Mutational analysis of a minibinder designed against CysA

The target is the sulfate/thiosulfate import ATP-binding protein CysA from Actinomycetota, with the sequence: MTDTPATTGPDLQAASELLGTDTSRFRHDYLQVRGLRVEFGGFVAVRDVDLTVTQGDLRFLIGPNGAGKTTLIDAVTGLVKGTGSATFGRTELLGRATHRIARAGVGRTFQTASVFSELTVLQNLDIAAGARRRPLSLLRARRGVPDAVEQALETVGLTAQRDVPAGILAHGQKQWLEIGMLLVQDAHLLFLDEPVAGMTHEEREETGELLRRIGSQRVVVVVEHDMEFLRSFADSVTVMHQGRVLAEGTVAEVQNDPAVVEVYLGSPVDAPEPDPEPEPDPDRARRDAPALEGETA

The starting design is a 72-residue minibinder: SLREVRQELQILAVRQGMLMVVSYLKSQGLSNEEILRRLPEEWEDAKRDMDDPEAIRRAERIRRRFERAIRR

Predicted starting complex, target first:
Amino acid sequence: MTDTPATTGPDLQAASELLGTDTSRFRHDYLQVRGLRVEFGGFVAVRDVDLTVTQGDLRFLIGPNGAGKTTLIDAVTGLVKGTGSATFGRTELLGRATHRIARAGVGRTFQTASVFSELTVLQNLDIAAGARRRPLSLLRARRGVPDAVEQALETVGLTAQRDVPAGILAHGQKQWLEIGMLLVQDAHLLFLDEPVAGMTHEEREETGELLRRIGSQRVVVVVEHDMEFLRSFADSVTVMHQGRVLAEGTVAEVQNDPAVVEVYLGSPVDAPEPDPEPEPDPDRARRDAPALEGETA
Amino acid sequence: SLREVRQELQILAVRQGMLMVVSYLKSQGLSNEEILRRLPEEWEDAKRDMDDPEAIRRAERIRRRFERAIRR
């Protein structure tokens, strides 16, 4: 029973946390989901999920389409209703409005990068950073600390593209920009939804190294289907199936789990998706009318 | 001052929450027009948690920047 003091710290400490990627305020916070349940009109999309993720543990959340992965993230980030509990540090996230969840340091990306296409890279980062940038600029000048927007540009590798409209970025660069937008907002619990979808091998490697860097000081959960990416970068894996956690462990433990092999890894339904440069699927109907892998489970 | 820091944190939280909602709606395939119709409800919800008229005015400027960015 710990009664760690509330966030009534001094101005300078709060101002320091606004300056950049220093996350000392959140250093020991972790995600803890207990008994999470999400229903849509009688259909139970998430059925009693427990999940604990700590800083430095780059957690991959995998499973067949329809397993409940995105629904879990939607519930934890305040976009759909769920029951049970989900805490980050001392803050309950379920049932909270998105601005309260954002205040708790929670951010996420989506499968389709959600950038402002007509604005430049720098403008996207600036709109994400907002008015905070002016006070931070004054503190930066006094202490020689780089602006949070400039640090985000460098971290995600988009400095050379700062004046390029976001809409003409390559797909992988849009994903990196979206991550940068979370960094300037000082998000400390990050949910990344298929961040390497449609990337080249080189882009996936660069993204993996980026995720390891940000995960060293943040809690990061990655939803992915790419087994090679998972093998290269995951510290731990949670497998979902039919709204439940089927298995959890290291990559090796999950890959050798007979239940996982039967349900997920033994189904070549998405026969090794080629690594060529992706073209958008001509029709997104597969997401709308699944002849689901679930029929075979 | 503590009050100024509190105001900055409130404004930051509103910005982050609105961005999350806009990003979510984009991911669901809503058009910019549909998104613009939904933002006022999200803004009023966020405004109810704010207690400083100056912070509200600053957050209103942020809402307008989001709407302009969406329209483009």
């Amino acid at each position: 029973m710990t009664d760690t003091p509330a966030t009534t710290g001094p101005d300078l400490q709060a101002a320091s946390e606004l300056l950049g990627t220093d996350t000392s305020r959140f250093r020991h916070d972790y995600l803890q989901v207990r008994g999470l349940r999400v229903e849509f009109g009688g259909f139970v999309a998430v059925r009693d999920v427990d999940l604990t993720v700590t800083q430095g543990d780059l957690r991959f959340l995998i499973g067949p389409n329809g397993a409940g992965k995105t629904t879990l993230i939607d519930a934890v980030t305040g976009l759909v209703k769920g029951t049970g509990s989900a805490t980050f540090g001392r803050t309950e996230l379920l049932g909270r409005a998105t601005h309260r969840i954002a205040r708790a340091g929670v951010g996420r990306t989506f499968q389709t990068a959600s950038v402002f296409s007509e604005l430049t890279v720098l403008q996207n980062l600036d709109i994400a950073a907002g008015a905070r940038r002016r006070p931070l600029s004054l503190l930066r000048a006094r202490r020689g600390v780089p602006d949070a927007v400039e640090q985000a540009l460098e971290t995600v590798g988009l400095t050379a593209q700062r004046d390029v409209p976001a809409g003409i970025l390559a797909h992988g660069q849009k994903q990196w920009l979206e991550i940068g937008m979370l960094l300037v907002q000082d998000a400390h619990l990050l949910f990344l939804d298929e961040p390497v979808a449609g990337m080249t091998h080189e882009e996936r490697e660069e993204t993996g190294e980026l995720l390891r860097r940000i995960g060293s000081q943040r809690v990061v959960v990655v939803v992915e289907h790419d087994m090679e990416f998972l093998r290269s970068f995951a510290d731990s894996v949670t497998v979902m199936h039919q709204g439940r956690v089927l298995a959890e462990g290291t990559v090796a433990e999950v890959q050798n789990d007979p239940a996982v092999v039967e349900v997920y890894l033994g189904s070549p339904v998405d026969a090794p998706e080629p690594d060529p440069e992706p073209e958008p699927d001509p029709d997104r109907a597969r997401r709308d009318a699944p002849a689901l892998e679930g029929e075979t489970a | 001052s503590l009050r100024e820091v509190r105001q900055e944190l409130q404004i930051l939280a509103v910005r982050q929450g609105m961005l999350m909602v806009v990003s979510y709606l984009k991911s669901q395939g809503l058009s910019n027009e549909e998104i613009l119709r939904r933002l006022p409800e999200e803004w009023e919800d966020a405004k109810r948690d704010m207690d400083d008229p100056e912070a509200i005015r600053r957050a209103e400027r942020i809402r307008r920047r989001f709407e302009r960015a969406i329209r483009r």

All structures and binding outcomes described here are predicted rather than measured.

The first round introduces Leu9Gln and Gln16Ser into helix 1 of the starting design, which has no reliable pose from which to read contacts. The pair is expected to raise affinity, and the variant becomes the parent, the design on which further mutations are made. Ser16 rests against target Ala102, while Gln9 finds no lasting partner. The smaller serine may let the helix settle closer, although the two mutations are not tested separately.

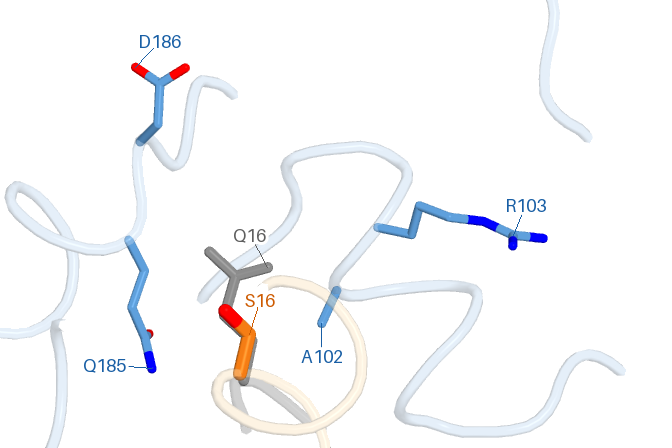
Gln16Ser near target Ala102 and Gln185, with the old side chain gray, the new one orange and target residues blue. Only one of the repeated predictions is pictured each time, with dashes for its possible hydrogen bonds; a bond that most other predictions lack is treated as absent in the text.

Ser23Gly removes a helix 1 side chain that lies against target Phe110, at a position whose backbone hydrogen-bonds to target Ser114. The predicted effect on binding is favorable, and the mutation is kept. Gly23 only grazes those residues, but the binder shifts: Ser16 gains a hydrogen bond to target Gln185, and binder Arg15 bonds to the target backbone at Ile127 instead of Ala128 and Ala129. Removing the side chain probably gives the helix room to reseat.

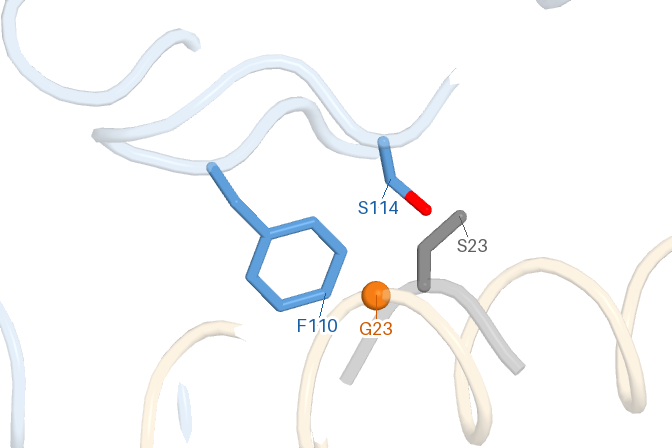
Ser23Gly beside target Phe110 and Ser114.

The next round pairs Gly23Val at this lightly contacting site with Leu19Pro, replacing a leucine nestled among target Phe116, Ala128 and Met181. The variant likely ranks far below the parent in predicted binding and is discarded. No dependable pose remains. Proline may distort helix 1 and valine may crowd the target, and either could be responsible.

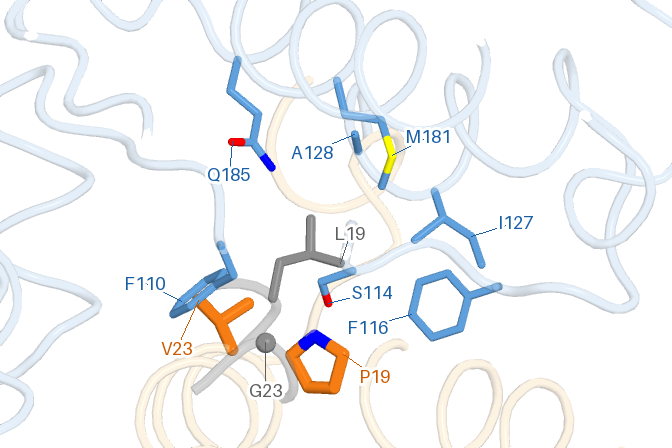
Leu19Pro and Gly23Val laid onto the earlier pose, near target Phe110, Phe116, Ala128 and Met181.

Leu12Gln, Leu19Phe and Met20Val alter the same helix, where Leu12 meets target Gln185, Leu19 occupies its hydrophobic patch, and Met20 lies along target Ala102 and Arg108. In the model, they appear to compromise binding severely, and the parent stands. The variant cannot be placed reliably, which suggests that this face depends on side chain shape or hydrophobicity without showing which mutation matters most.

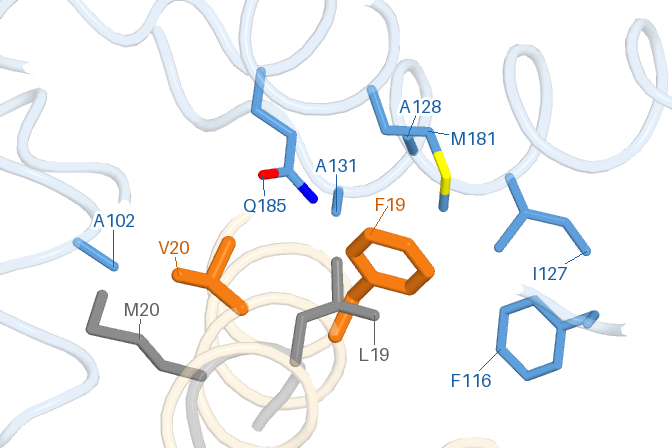
Leu19Phe and Met20Val with target Ala102, Phe116, Ala128 and Met181.

Glu8Ile changes a helix 1 contact with target Ala131, while Phe66Tyr changes a helix 3 ring seated on target Phe116 and Ile127. Together they are expected to lower affinity and are dropped. Ile8 skims target Arg132 and Tyr66 retains Phe116, but in the shifted pose both Tyr66 and binder Arg15 lose Ile127. The added hydroxyl may suit this nonpolar surface poorly, though Ile8 could also contribute.

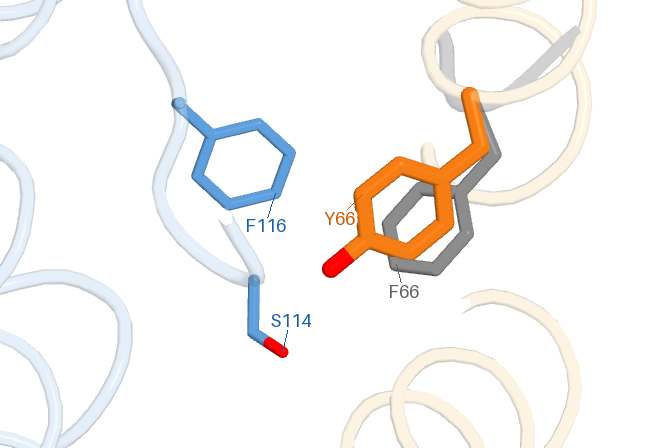
Phe66Tyr near target Ser114 and Phe116, with the old binder laid onto the new pose.

Phe66Asp then replaces the ring facing target Phe116 and Ile127, with no accompanying mutation. Its computed effect on binding is strongly detrimental, so phenylalanine stays. No credible pose emerges, presumably because a short, charged side chain cannot cover these hydrophobic residues and is costly to shield from water.

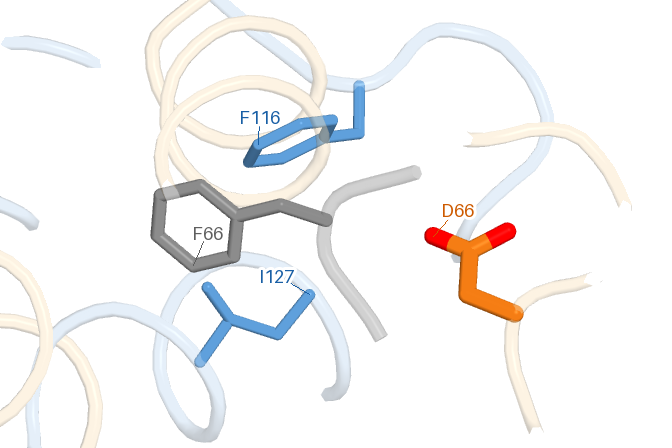
Phe66Asp laid onto the earlier pose, beside target Phe116 and Ile127.

Gly23Ile adds a branched side chain where the parent just brushes target Phe110 and Ser114. The variant is predicted to rank far below the parent and is set aside. It has no well-defined binding position. Together with the serine and valine results, this suggests that helix 1 passes too close to the target here to carry a side chain comfortably.

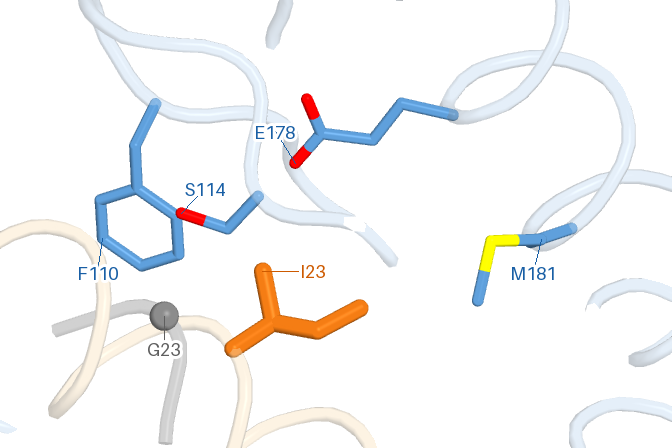
Gly23Ile with target Phe110, Ser114, Glu178 and Met181.

Gln10Asp changes a helix 1 residue that has no consistent target contact. It appears to boost predicted binding and is carried forward. Asp10 forms a salt bridge with target Arg103, and binder Met20 gains contact with target Thr98. Pairing an acid with the nearby arginine is the likely source of the gain.

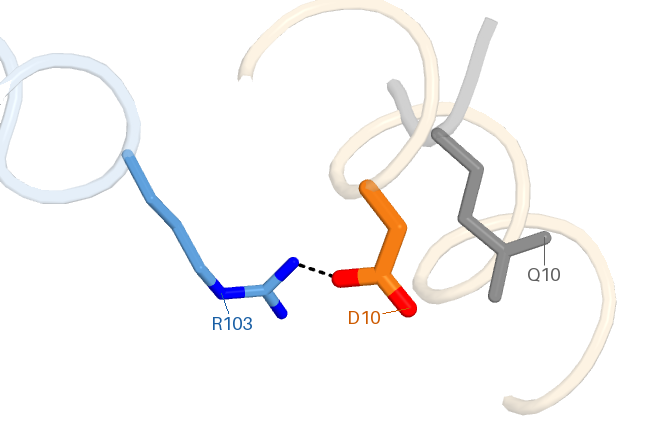
Gln10Asp beside target Arg103.

In helix 2, Asp49Ser replaces a residue that touches and hydrogen-bonds to target His99 and forms a salt bridge with target Arg100. The mutation is expected to leave affinity intact, and the parent is unchanged. Ser49 preserves both His99 interactions but loses the salt bridge, implying that this charge pair contributes little overall.

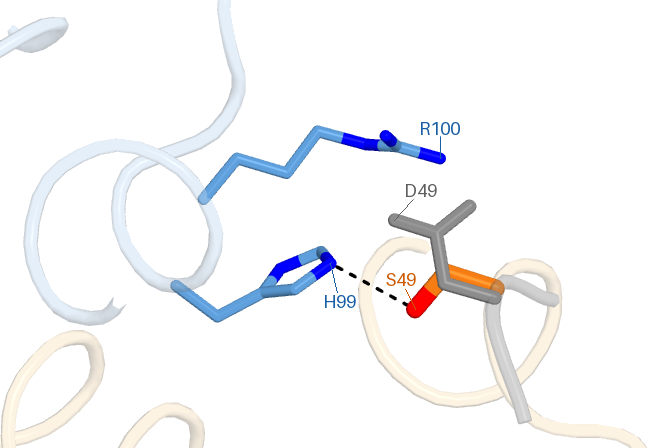
Asp49Ser with target His99 and Arg100.

Asp45Glu lengthens another helix 2 acid, one in marginal contact with target His99. The modelled effect on binding is neutral, and the mutation is not adopted. Glu45 reaches target Ala97, a contact that is probably too peripheral to matter.

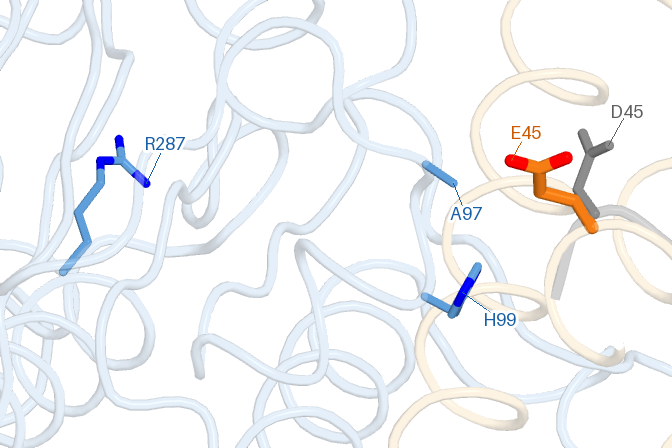
Asp45Glu near target Ala97 and His99.

Lys26Leu replaces a helix 1 lysine that hydrogen-bonds to the backbone of target Val115. With it, the binder is predicted to rank below the parent, so lysine remains. Leu26 leans on target Ser114, the pose shifts, and binder Tyr24 loses contact with target Asp74. The site seems to prefer a hydrogen bond donor, which the leucine side chain lacks.

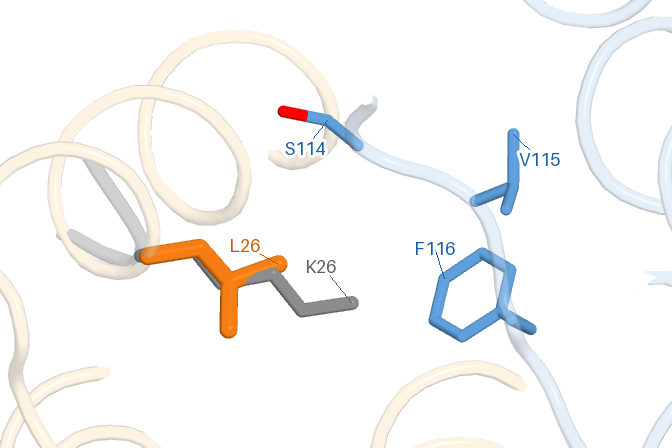
Lys26Leu with target Ser114, Val115 and Phe116.

Another round combines Glu42Gln, Asp49Thr and Phe66Tyr. In the parent, Glu42 of helix 2 has no stable partner, Asp49 engages target His99 and Arg100, and Phe66 rests on target Ile127. The combination appears to compromise computed binding greatly and is rejected. Gln42 remains free, Thr49 keeps both neighbors without the salt bridge, and Tyr66 retains Ile127, while a shift separates binder Ala69 from target Leu119. These modest changes do not readily explain so large a loss, although Tyr66 has now appeared in two unfavorable variants.

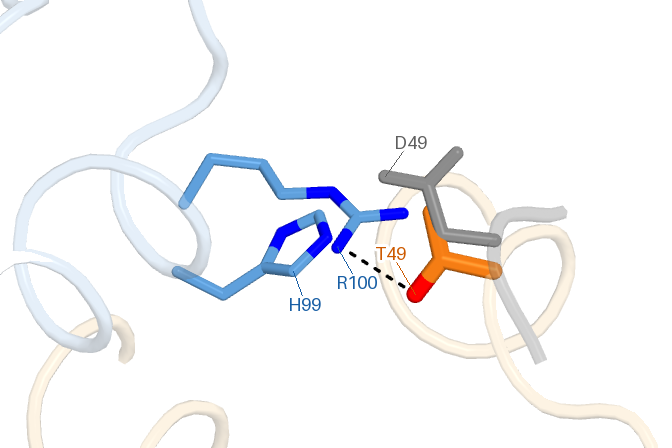
Asp49Thr beside target His99 and Arg100.

Arg6Met, Asp10Gln and Gln28Leu all fall in helix 1. Arg6 sits near the like charge of target Arg103, Asp10 pairs with that arginine, and Gln28 makes no regular contact. The set is expected to lower affinity sharply and is not kept. Met6 has no steady partner, Gln10 scarcely reaches Arg103, and Leu28 grazes target Pro282, while binder Tyr24 leaves target Asp74 as the pose moves. Losing the salt bridge probably explains part of the decline, given the earlier gain from Asp10 alone.

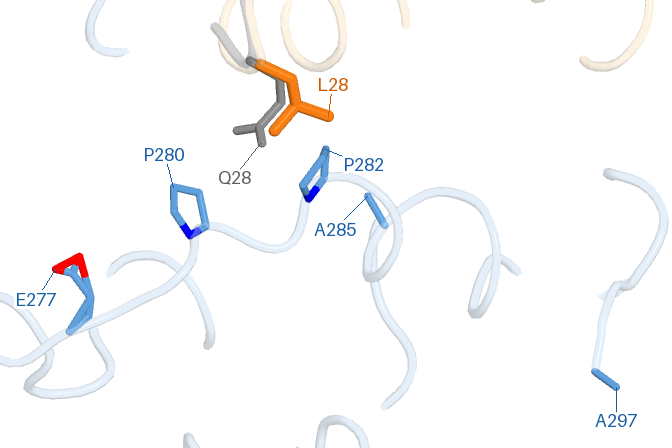
Gln28Leu near target Pro280, Pro282 and Ala285.

Lys26Arg, Arg61Glu and Arg72Gln are tried together. Lys26 bonds to the backbone of target Val115, Arg61 in helix 3 lacks a persistent contact, and the terminal Arg72 lies against target Glu118 and Leu119. The predicted effect on binding is favorable, and all three enter the parent. Arg26 keeps the backbone bond and adds one to target Ser114, Glu61 stays unengaged, and Gln72 retains Glu118. The pose also shifts, pairing binder Arg65 with target Asp126. The extra donors of Arg26 offer a plausible explanation, but its contribution is not isolated.

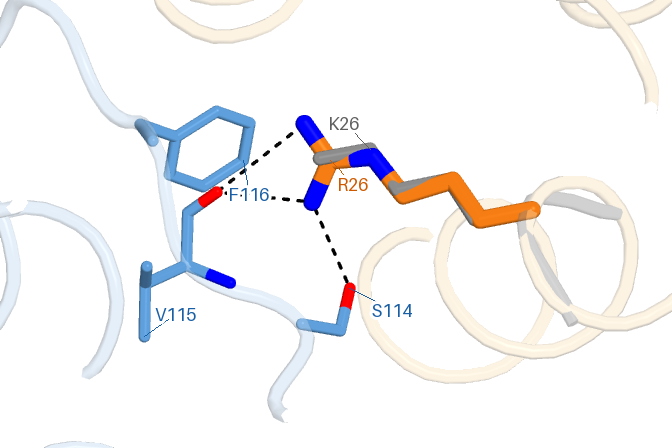
Lys26Arg with target Ser114, Val115 and Phe116.

Gln28Lys and Arg65Glu follow. Gln28 brushes target Pro290, while Arg65 in helix 3 holds its salt bridge to target Asp126 and touches target Ile127. The variant likely ranks above the parent in predicted binding and replaces it. Lys28 has no lasting contact, and Glu65 loses the bridge and only skims Ile127. The binder moves, bringing its Leu12 against target Ala129 and Gln185 and its Ala13 against target Ala102, while its Arg15 gives up bonds to the target backbone at Ala128 and Ala129. Closer packing of helix 1 may outweigh these losses, since contacts at the mutated sites do not explain the gain.

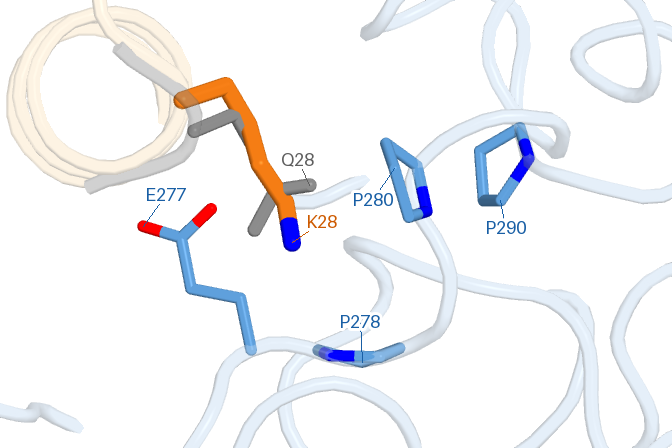
Gln28Lys near target Glu277, Pro280 and Pro290.

Glu41Arg and Asp45Glu change two helix 2 residues that make no sustained target contact in this parent. They are expected to leave affinity about the same and are not retained. Arg41 finds no partner and Glu45 only brushes target Ala97 and His99, consistent with both lying outside the main interface.

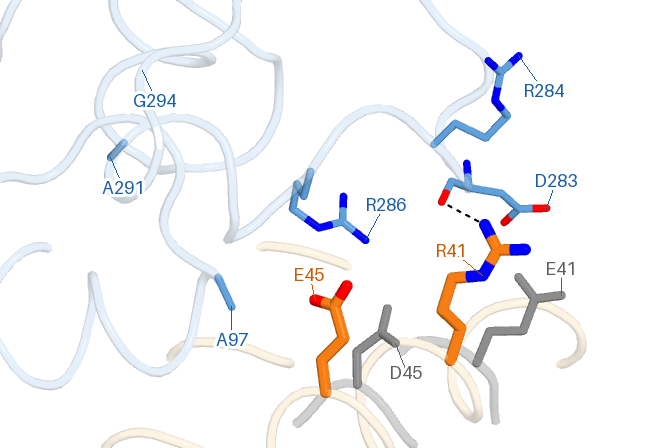
Glu41Arg and Asp45Glu with target Ala97, Asp283, Arg284 and Arg286.

The best design overall carries Leu9Gln, Gln10Asp, Gln16Ser, Ser23Gly, Lys26Arg, Gln28Lys, Arg61Glu, Arg65Glu and Arg72Gln. It has a confidently modelled interface and is predicted to bind far better than the starting design. Its sequence is: SLREVRQEQDILAVRSGMLMVVGYLRSKGLSNEEILRRLPEEWEDAKRDMDDPEAIRRAEEIRREFERAIRQ

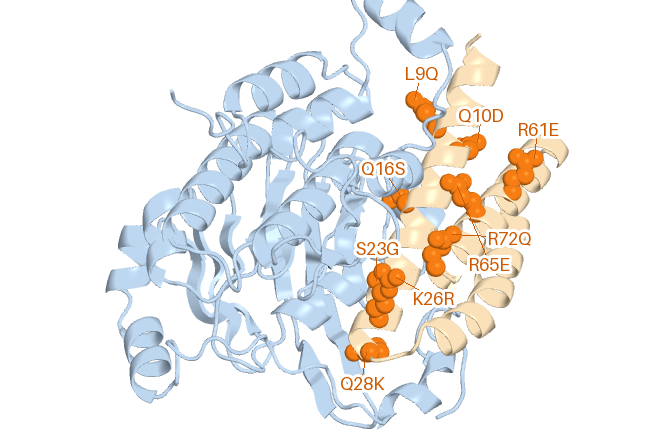
The whole final complex, with the target pale blue, the binder pale orange and side chains that differ from the start as orange spheres.

The predictions favor a binder that lays helix 1 closely along CysA. Its nonpolar contacts come from Leu12 on target Ala129, Leu19 among target Phe116, Ala128 and Met181, Met20 near target Thr98 and Ala102, and Tyr24 against target Leu79, Val80 and Phe110. Small residues sit between them, with glycine preferred at position 23 and Ser16 bonding to target Gln185. The favored polar anchors are an acid at position 10 for target Arg103 and a long hydrogen bond donor at position 26 for target Ser114 and Val115, while binder Arg15 reaches the backbone of target Ile127.

Helix 3 covers target Phe116 with Phe66, Ala69 and Ile70, and phenylalanine is the favored residue at position 66. Helix 2 appears more tolerant, accepting either acid at position 45 and either aspartate or serine at position 49, opposite target His99. The salt bridges from binder positions 49 and 65 seem dispensable. The predictions argue against bulk at position 23, leucine at 26 and an acid at 66. Tyrosine at 66 and the replacements tried at 12, 19 and 20 also look unfavorable, although that evidence comes only from combined mutations.